# Mutating a minibinder against a bacterial acyltransferase

Target acyltransferase: MRQIGALMVHVAACVLPWGLRRRVLCWCFGYEIHPTARIGLALVYPQRLVMGPHSRIGHGTVCRGITLLELRERATIGTGNWIGGHPENGGGGYFEGETGRKSALIVEEHAAVTTRHIIDCTNCVRVGRFSTLAGFNSQLLTHSIDLLEGRQTSGPITIGAYCFVGTGVVILKGSELPDFCVLGARALLQSRLETTHTLYGGVPAKALKALPPDAAYFTRTTGVVK

Starting 79-residue minibinder: RDITEEDRELAEFLFRALVALVKLMYGLSGDDLEFIEFRGNLARARFRDSDGTIYVLVLVFDPDSRSFELYFFIFDPNQ

In silico complex, binder last:
Amino acid sequence: MRQIGALMVHVAACVLPWGLRRRVLCWCFGYEIHPTARIGLALVYPQRLVMGPHSRIGHGTVCRGITLLELRERATIGTGNWIGGHPENGGGGYFEGETGRKSALIVEEHAAVTTRHIIDCTNCVRVGRFSTLAGFNSQLLTHSIDLLEGRQTSGPITIGAYCFVGTGVVILKGSELPDFCVLGARALLQSRLETTHTLYGGVPAKALKALPPDAAYFTRTTGVVK
Amino acid sequence: RDITEEDRELAEFLFRALVALVKLMYGLSGDDLEFIEFRGNLARARFRDSDGTIYVLVLVFDPDSRSFELYFFIFDPNQ
């Protein structure tokens, strides 16, 4: 019942000018939203919200059912993303024994999550600084059914710094894309990859090509790529 | 360590059965199925019901361990 009241406040606040909406969200829910941050016409109601300077969340994005959504300085989440999961104190015995589980989406400095992605943050999803989860319709899934134990299990997803993730990928629990890597469009990432400066692609993703360390994408000091 | 044709056929059969089971369990219709896709060792499907709830189903076959891992994620964007 508190969850229904909280949702009603979030919905009602959407009609307010942003400055007032931000203050309502911060006061009512204890959110930490920098005055220069912006949220579009979006329903973003994690247990905790942290938005650093100049961070943005675009229209149509929905976030619920996770412990933490954090956007660091100049991080962006774009349009129509669906972010959810099972929070750390969600009860019901789920994920018992997973003592390191953090239900979070963390978008590091200058990183971007673009459009219409589905992101399961039952365990932590981290998008490293200056990385882009590009395109649309990617699925990041952090929990699965463990048939041997008769319960759901989870594992984190880590995208390193200065990565470019192509459109329509599937990334599964426990996966890691190292710093300075590209994940090709429609790839399946299901493992912890280790070699930096590499194009990975395919189903499942495999190293396809080394990338030059001095590429402009890897050495830029701004998140925006023109 | 590419998936074999036999393992792919088994994975596809199993996945279609799992999709049918999810459809029955949640009262979904064929019109609710947005896509079903098979690529390499990946099978995936997505339903969207009349309330806007999505049902994401992903089955991955690992040919090295000869095992399946099932991902099932339900998201209602209006709750």

The site combines nonpolar target residues, including W82, I118, L141, V170, L172 and L188, with polar ones such as R64, Q139, K173 and R186. The binder meets it mainly through four strands. Computation predicts which way binding shifts, and no measurement confirms these outcomes or the modelled structures.

Each design is made from the template, the best design so far, beginning with the starting sequence. Residues belong to the binder unless marked as the target's.

## Design 1: Y41, Y42 and R70

Problem: What follows from N to Y at position 41, L to Y at position 42 and L to R at position 70?

Solution: The design is predicted to bind more weakly. In the template, loop residue N41 hydrogen-bonds to target Q190, strand residue L42 rests against target L188, and L70 pairs its backbone with target I145. The larger replacements may fit poorly, but no reliable complex emerges to show which is responsible.

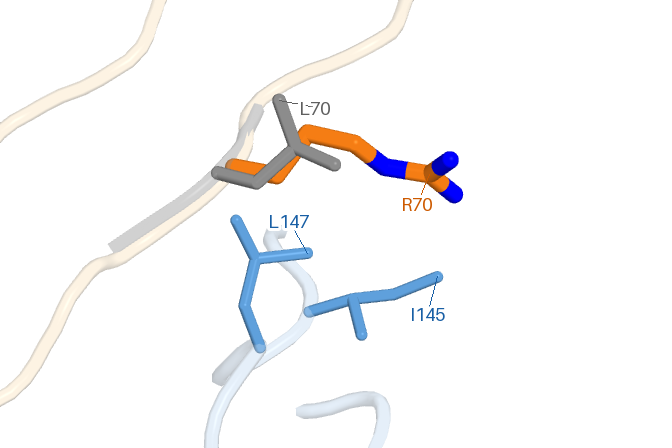
L to R at position 70, with the old side chain gray, the new one orange and target I145 and L147 blue. Only one of the repeated predictions is pictured each time, with dashes for its possible hydrogen bonds; the description keeps to bonds found in a majority of the models.

## Design 2: W76

Problem: What does D to W at position 76, in the terminal loop, do?

Solution: It is predicted to make the design bind more weakly. D76 hydrogen-bonds through its backbone to target R64, which tryptophan could also do in principle. Added bulk or lost negative charge may matter, but the new placement is uncertain.

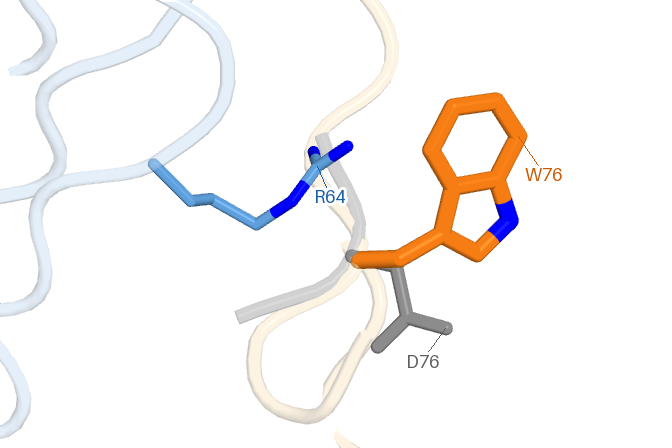
D to W at position 76, beside target R64.

## Design 3: D39 and S44

Problem: How do R to D at position 39 and R to S at position 44, on the first and second strands, fare?

Solution: This design is predicted to bind more weakly, and its position on the target is unresolved. Both arginines lie near the positive target R186, yet R39 hydrogen-bonds to that residue's backbone, while R44 bonds to target Q139 and touches target V170. Shortening both may cost more in contacts than it saves in repulsion.

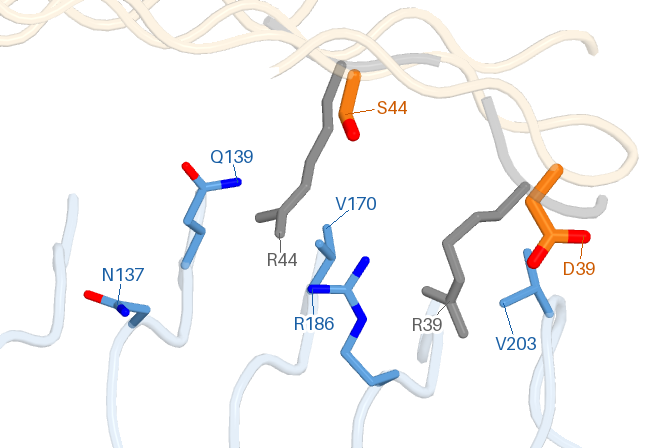
R to D at position 39 and R to S at position 44, with target Q139, V170 and R186.

## Design 4: M41 and Y75

Problem: What comes of N to M at position 41 with F to Y at position 75?

Solution: The result is predicted to bind more weakly. M41 trades the hydrogen bond to target Q190 for packing against target L188 and P204. On the fourth strand, Y75 keeps the ring's contacts with target V62, R64, W82, I83 and G84 and adds hydrogen bonds to the target backbone. Burying a hydroxyl or losing the asparagine's bond may outweigh these gains.

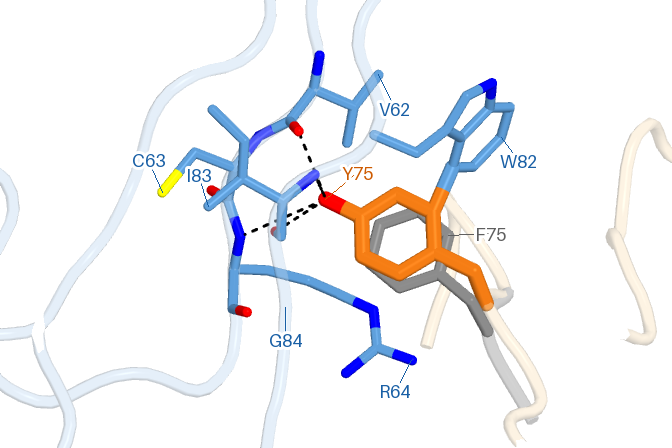
F to Y at position 75, among target V62, R64, W82 and I83.

## Design 5: H44

Problem: What is the effect of R to H at position 44?

Solution: The design is predicted to bind more tightly and becomes the template. H44 gives up contact with target V170 but keeps the hydrogen bond to target Q139. Histidine is mostly neutral, so it plausibly eases repulsion from target R186 while remaining a polar partner. Elsewhere, V56 gains contact with target Q139, and F73 with target L141.

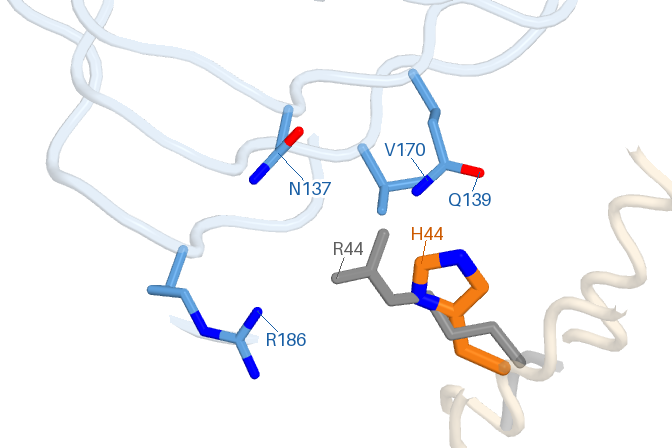
R to H at position 44, with target Q139, V170 and R186.

## Design 6: H15, Y35 and N56

Problem: What happens with F to H at position 15, F to Y at position 35 and V to N at position 56?

Solution: The combination is predicted to bind far more weakly, with no dependable bound structure. In the template, helix residue F15 makes no lasting target contact, F35 grazes target Q139, and V56 on the third strand sits against target I118 and Q139. Added polarity could disturb either the fold or the interface.

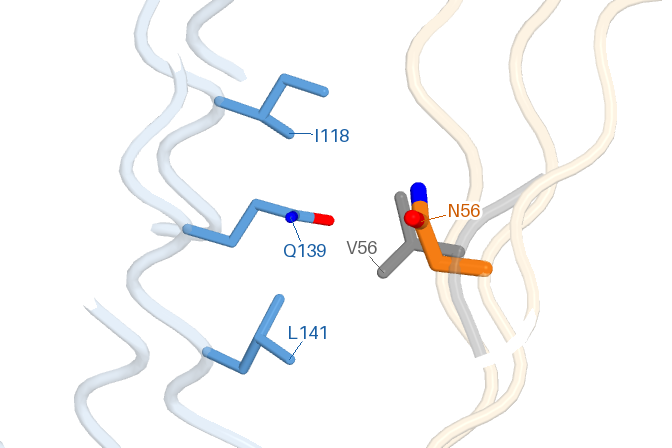
V to N at position 56, overlaid on the template's pose, with target I118, Q139 and L141.

## Design 7: D1

Problem: Does R to D at position 1, at the binder's tip, matter?

Solution: The design is predicted to bind more weakly. Neither residue holds a target contact, yet L42, F68 and Q79 lose their packing against target L188, L147 and R64, respectively. The contacts do not explain how the charge reversal acts at a distance.

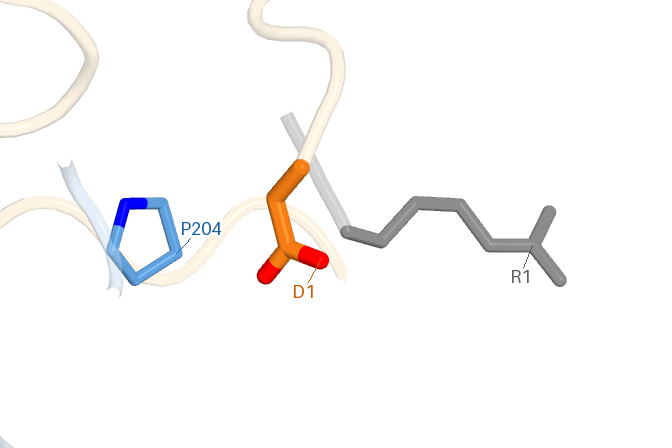
R to D at position 1, with target P204.

## Design 8: Y68

Problem: How does F to Y at position 68, on the fourth strand, fare?

Solution: Predicted binding is about the same, so the template keeps F68. Either ring lies against target L147. Y68 adds a backbone hydrogen bond to that residue, and E69 now touches target D146, without evident benefit.

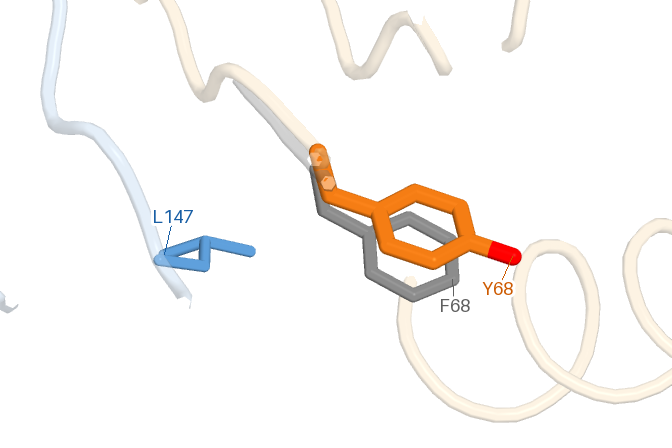
F to Y at position 68, beside target L147.

## Design 9: F70 and K73

Problem: What follows from L to F at position 70 and F to K at position 73, both on the fourth strand?

Solution: The design is predicted to bind far more weakly and cannot be placed reliably. L70 pairs with target I145 and touches target L147, while F73 covers target G84, I118, D120 and L141. Lysine may suit that largely nonpolar patch poorly despite the aspartate, though its effect is not isolated.

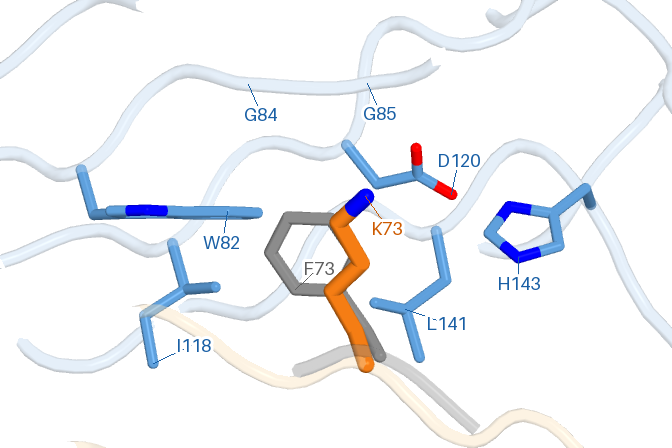
F to K at position 73, with target G84, I118, D120 and L141.

## Design 10: N56

Problem: What does V to N at position 56 do alone?

Solution: This design is predicted to bind far more weakly, again without a trustworthy pose. Valine favors strands and fits against target I118 and Q139, whereas asparagine is polar and a poorer strand former. Either property could explain why this mutation suffices for a large loss without its companions from design 6.

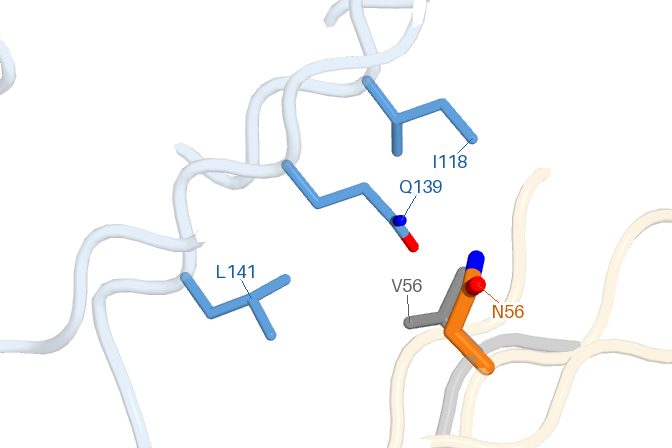
V to N at position 56, superimposed on the template's pose, with target I118, Q139 and L141.

## Design 11: V46 and Q71

Problem: What comes of the strand mutations R to V at position 46 and Y to Q at position 71?

Solution: The result is predicted to bind far more weakly, and its arrangement is uncertain. R46 only brushes target I118 and Q139, while Y71 nestles among target L141, H143, S144, L172 and K173. Losing that broad ring is a plausible cause, but the mutations cannot be separated.

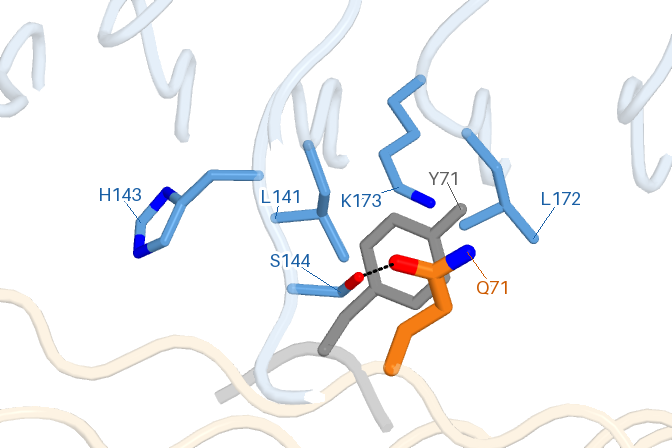
Y to Q at position 71, among target L141, H143, L172 and K173.

## Design 12: A79

Problem: Does Q to A at position 79, the chain's end, matter?

Solution: Predicted binding is essentially unchanged, and the template keeps Q79. Glutamine leans on target R64, while alanine just skims target Y45 and R64. This terminal side chain probably contributes little.

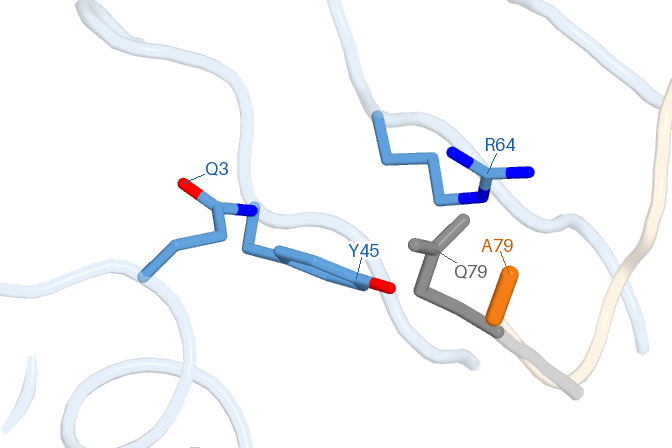
Q to A at position 79, with target Y45 and R64.

## Design 13: H71 and T73

Problem: What happens with Y to H at position 71 and F to T at position 73?

Solution: The design is predicted to bind far more weakly. Of the tyrosine's partners, H71 retains only target L172, and T73 leaves the phenylalanine's patch to hydrogen-bond with the backbone of target H143. The binder shifts, loosening contacts at N41, V56 and V58. New hydrogen bonds form elsewhere too, but apparently cannot replace the lost packing.

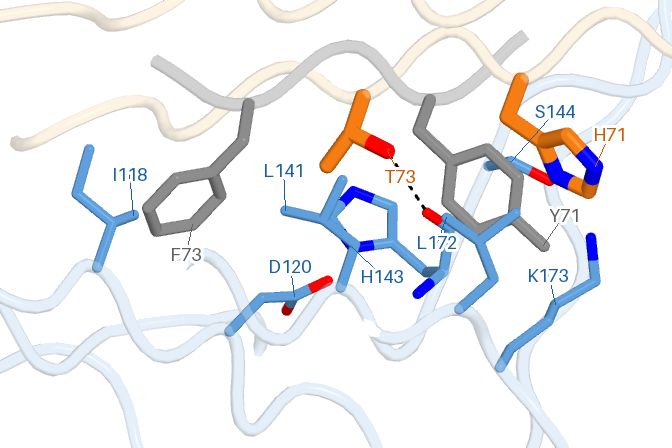
Y to H at position 71 and F to T at position 73, with target I118, L141, H143 and L172.

## Design 14: Y52 and L54

Problem: How do G to Y at position 52 and I to L at position 54, on the third strand, fare?

Solution: This design is predicted to bind more weakly. Position 52 still only grazes target W82, while L54 keeps contact with that residue and adds target I118. These contacts do not explain the loss.

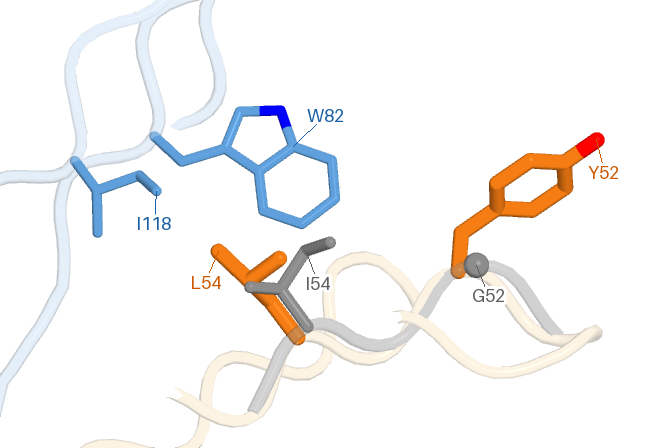
G to Y at position 52 and I to L at position 54, with target W82 and I118.

## Design 15: E2, E24 and M42

Problem: What follows from D to E at position 2, L to E at position 24 and L to M at position 42?

Solution: The combination is predicted to bind more tightly, and all three mutations join H44 in the template. Loop position 2 and helix position 24 have no persistent target contact before or after this step. Where L42 touches target L188, the flexible M42 also reaches target V170 and V203, and neighboring N41 now meets target P204. Fuller nonpolar packing is a likely contributor, though not isolated.

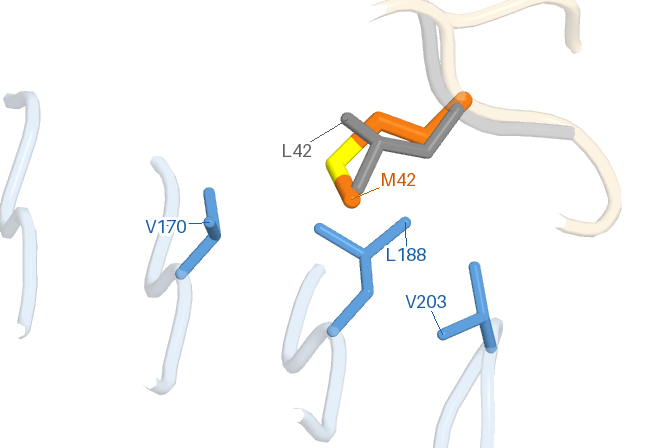
L to M at position 42, with target V170, L188 and V203.

## Design 16: G21 and Y68

Problem: What comes of L to G at position 21 with F to Y at position 68?

Solution: The design is predicted to bind more tightly, and both mutations enter the template. Helix position 21 holds no target contact either way. Y68 keeps the packing and backbone bond that F68 now makes with target L147 and extends to target L148, while V58 gains target V170. Since Y68 alone is neutral in design 8, the gain may depend on G21 or the newer template.

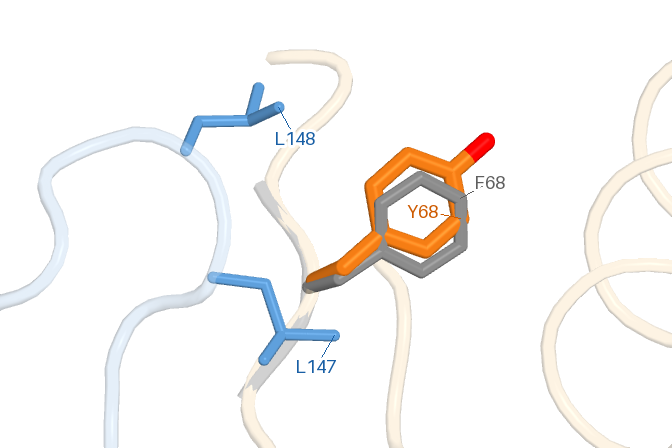
F to Y at position 68, with target L147 and L148.

## Design 17: N56

Problem: How does V to N at position 56 fare in this template?

Solution: Once more, the design is predicted to bind far more weakly. V56 rests on target Q139 and L141, whereas N56 touches target I118 instead. N41, V58 and F73 also lose contacts, suggesting that valine helps seat the surrounding sheet.

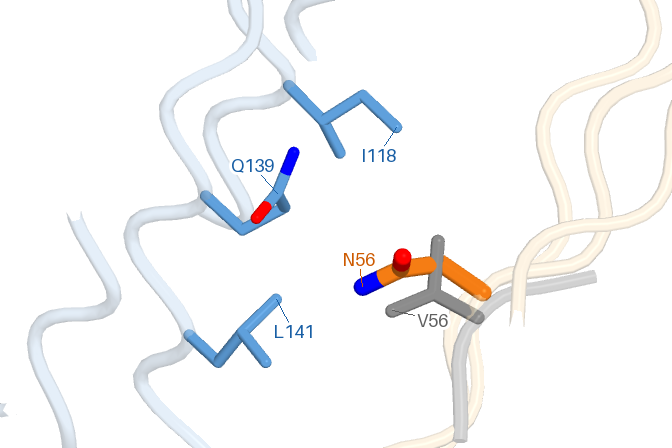
V to N at position 56, with target I118, Q139 and L141.

## What this target wants

Design 16 is the best overall and is predicted to bind far more tightly than the start, in a confidently modelled complex. It carries E2, G21, E24, M42, H44 and Y68.

Final sequence: REITEEDRELAEFLFRALVAGVKEMYGLSGDDLEFIEFRGNMAHARFRDSDGTIYVLVLVFDPDSRSYELYFFIFDPNQ

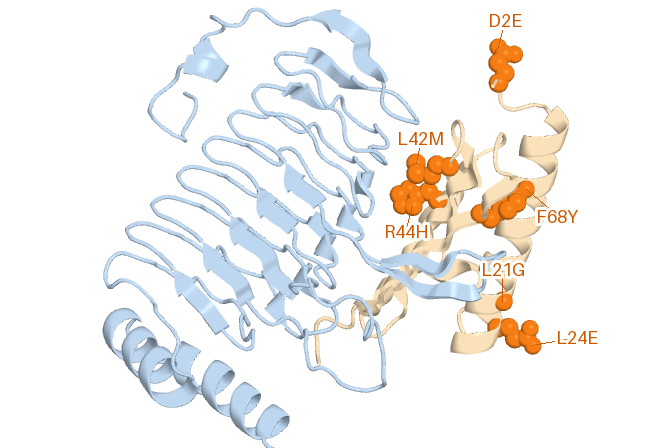
The final complex, with the target pale blue, the binder pale orange and mutated side chains as orange spheres.

The predictions favor a largely nonpolar sheet face. Aromatic Y71, F73 and F75 span the site from target L172 to W82, backed by branched I54, V56, V58 and V60. Y68 and L70 pair their backbones with target L147 and I145, and flexible M42, introduced alongside other mutations, covers the patch around target L188.

Among polar residues, the favored design has a mostly neutral histidine at 44 bonding to target Q139, N41 bonding to target Q190, and E37 and R39 engaging target R186. The predictions argue most clearly against asparagine at 56 and combinations that put polar or charged residues in place of Y71 or F73. They also disfavor tryptophan at 76, aspartate at 1, and shortening R39 and R44 together.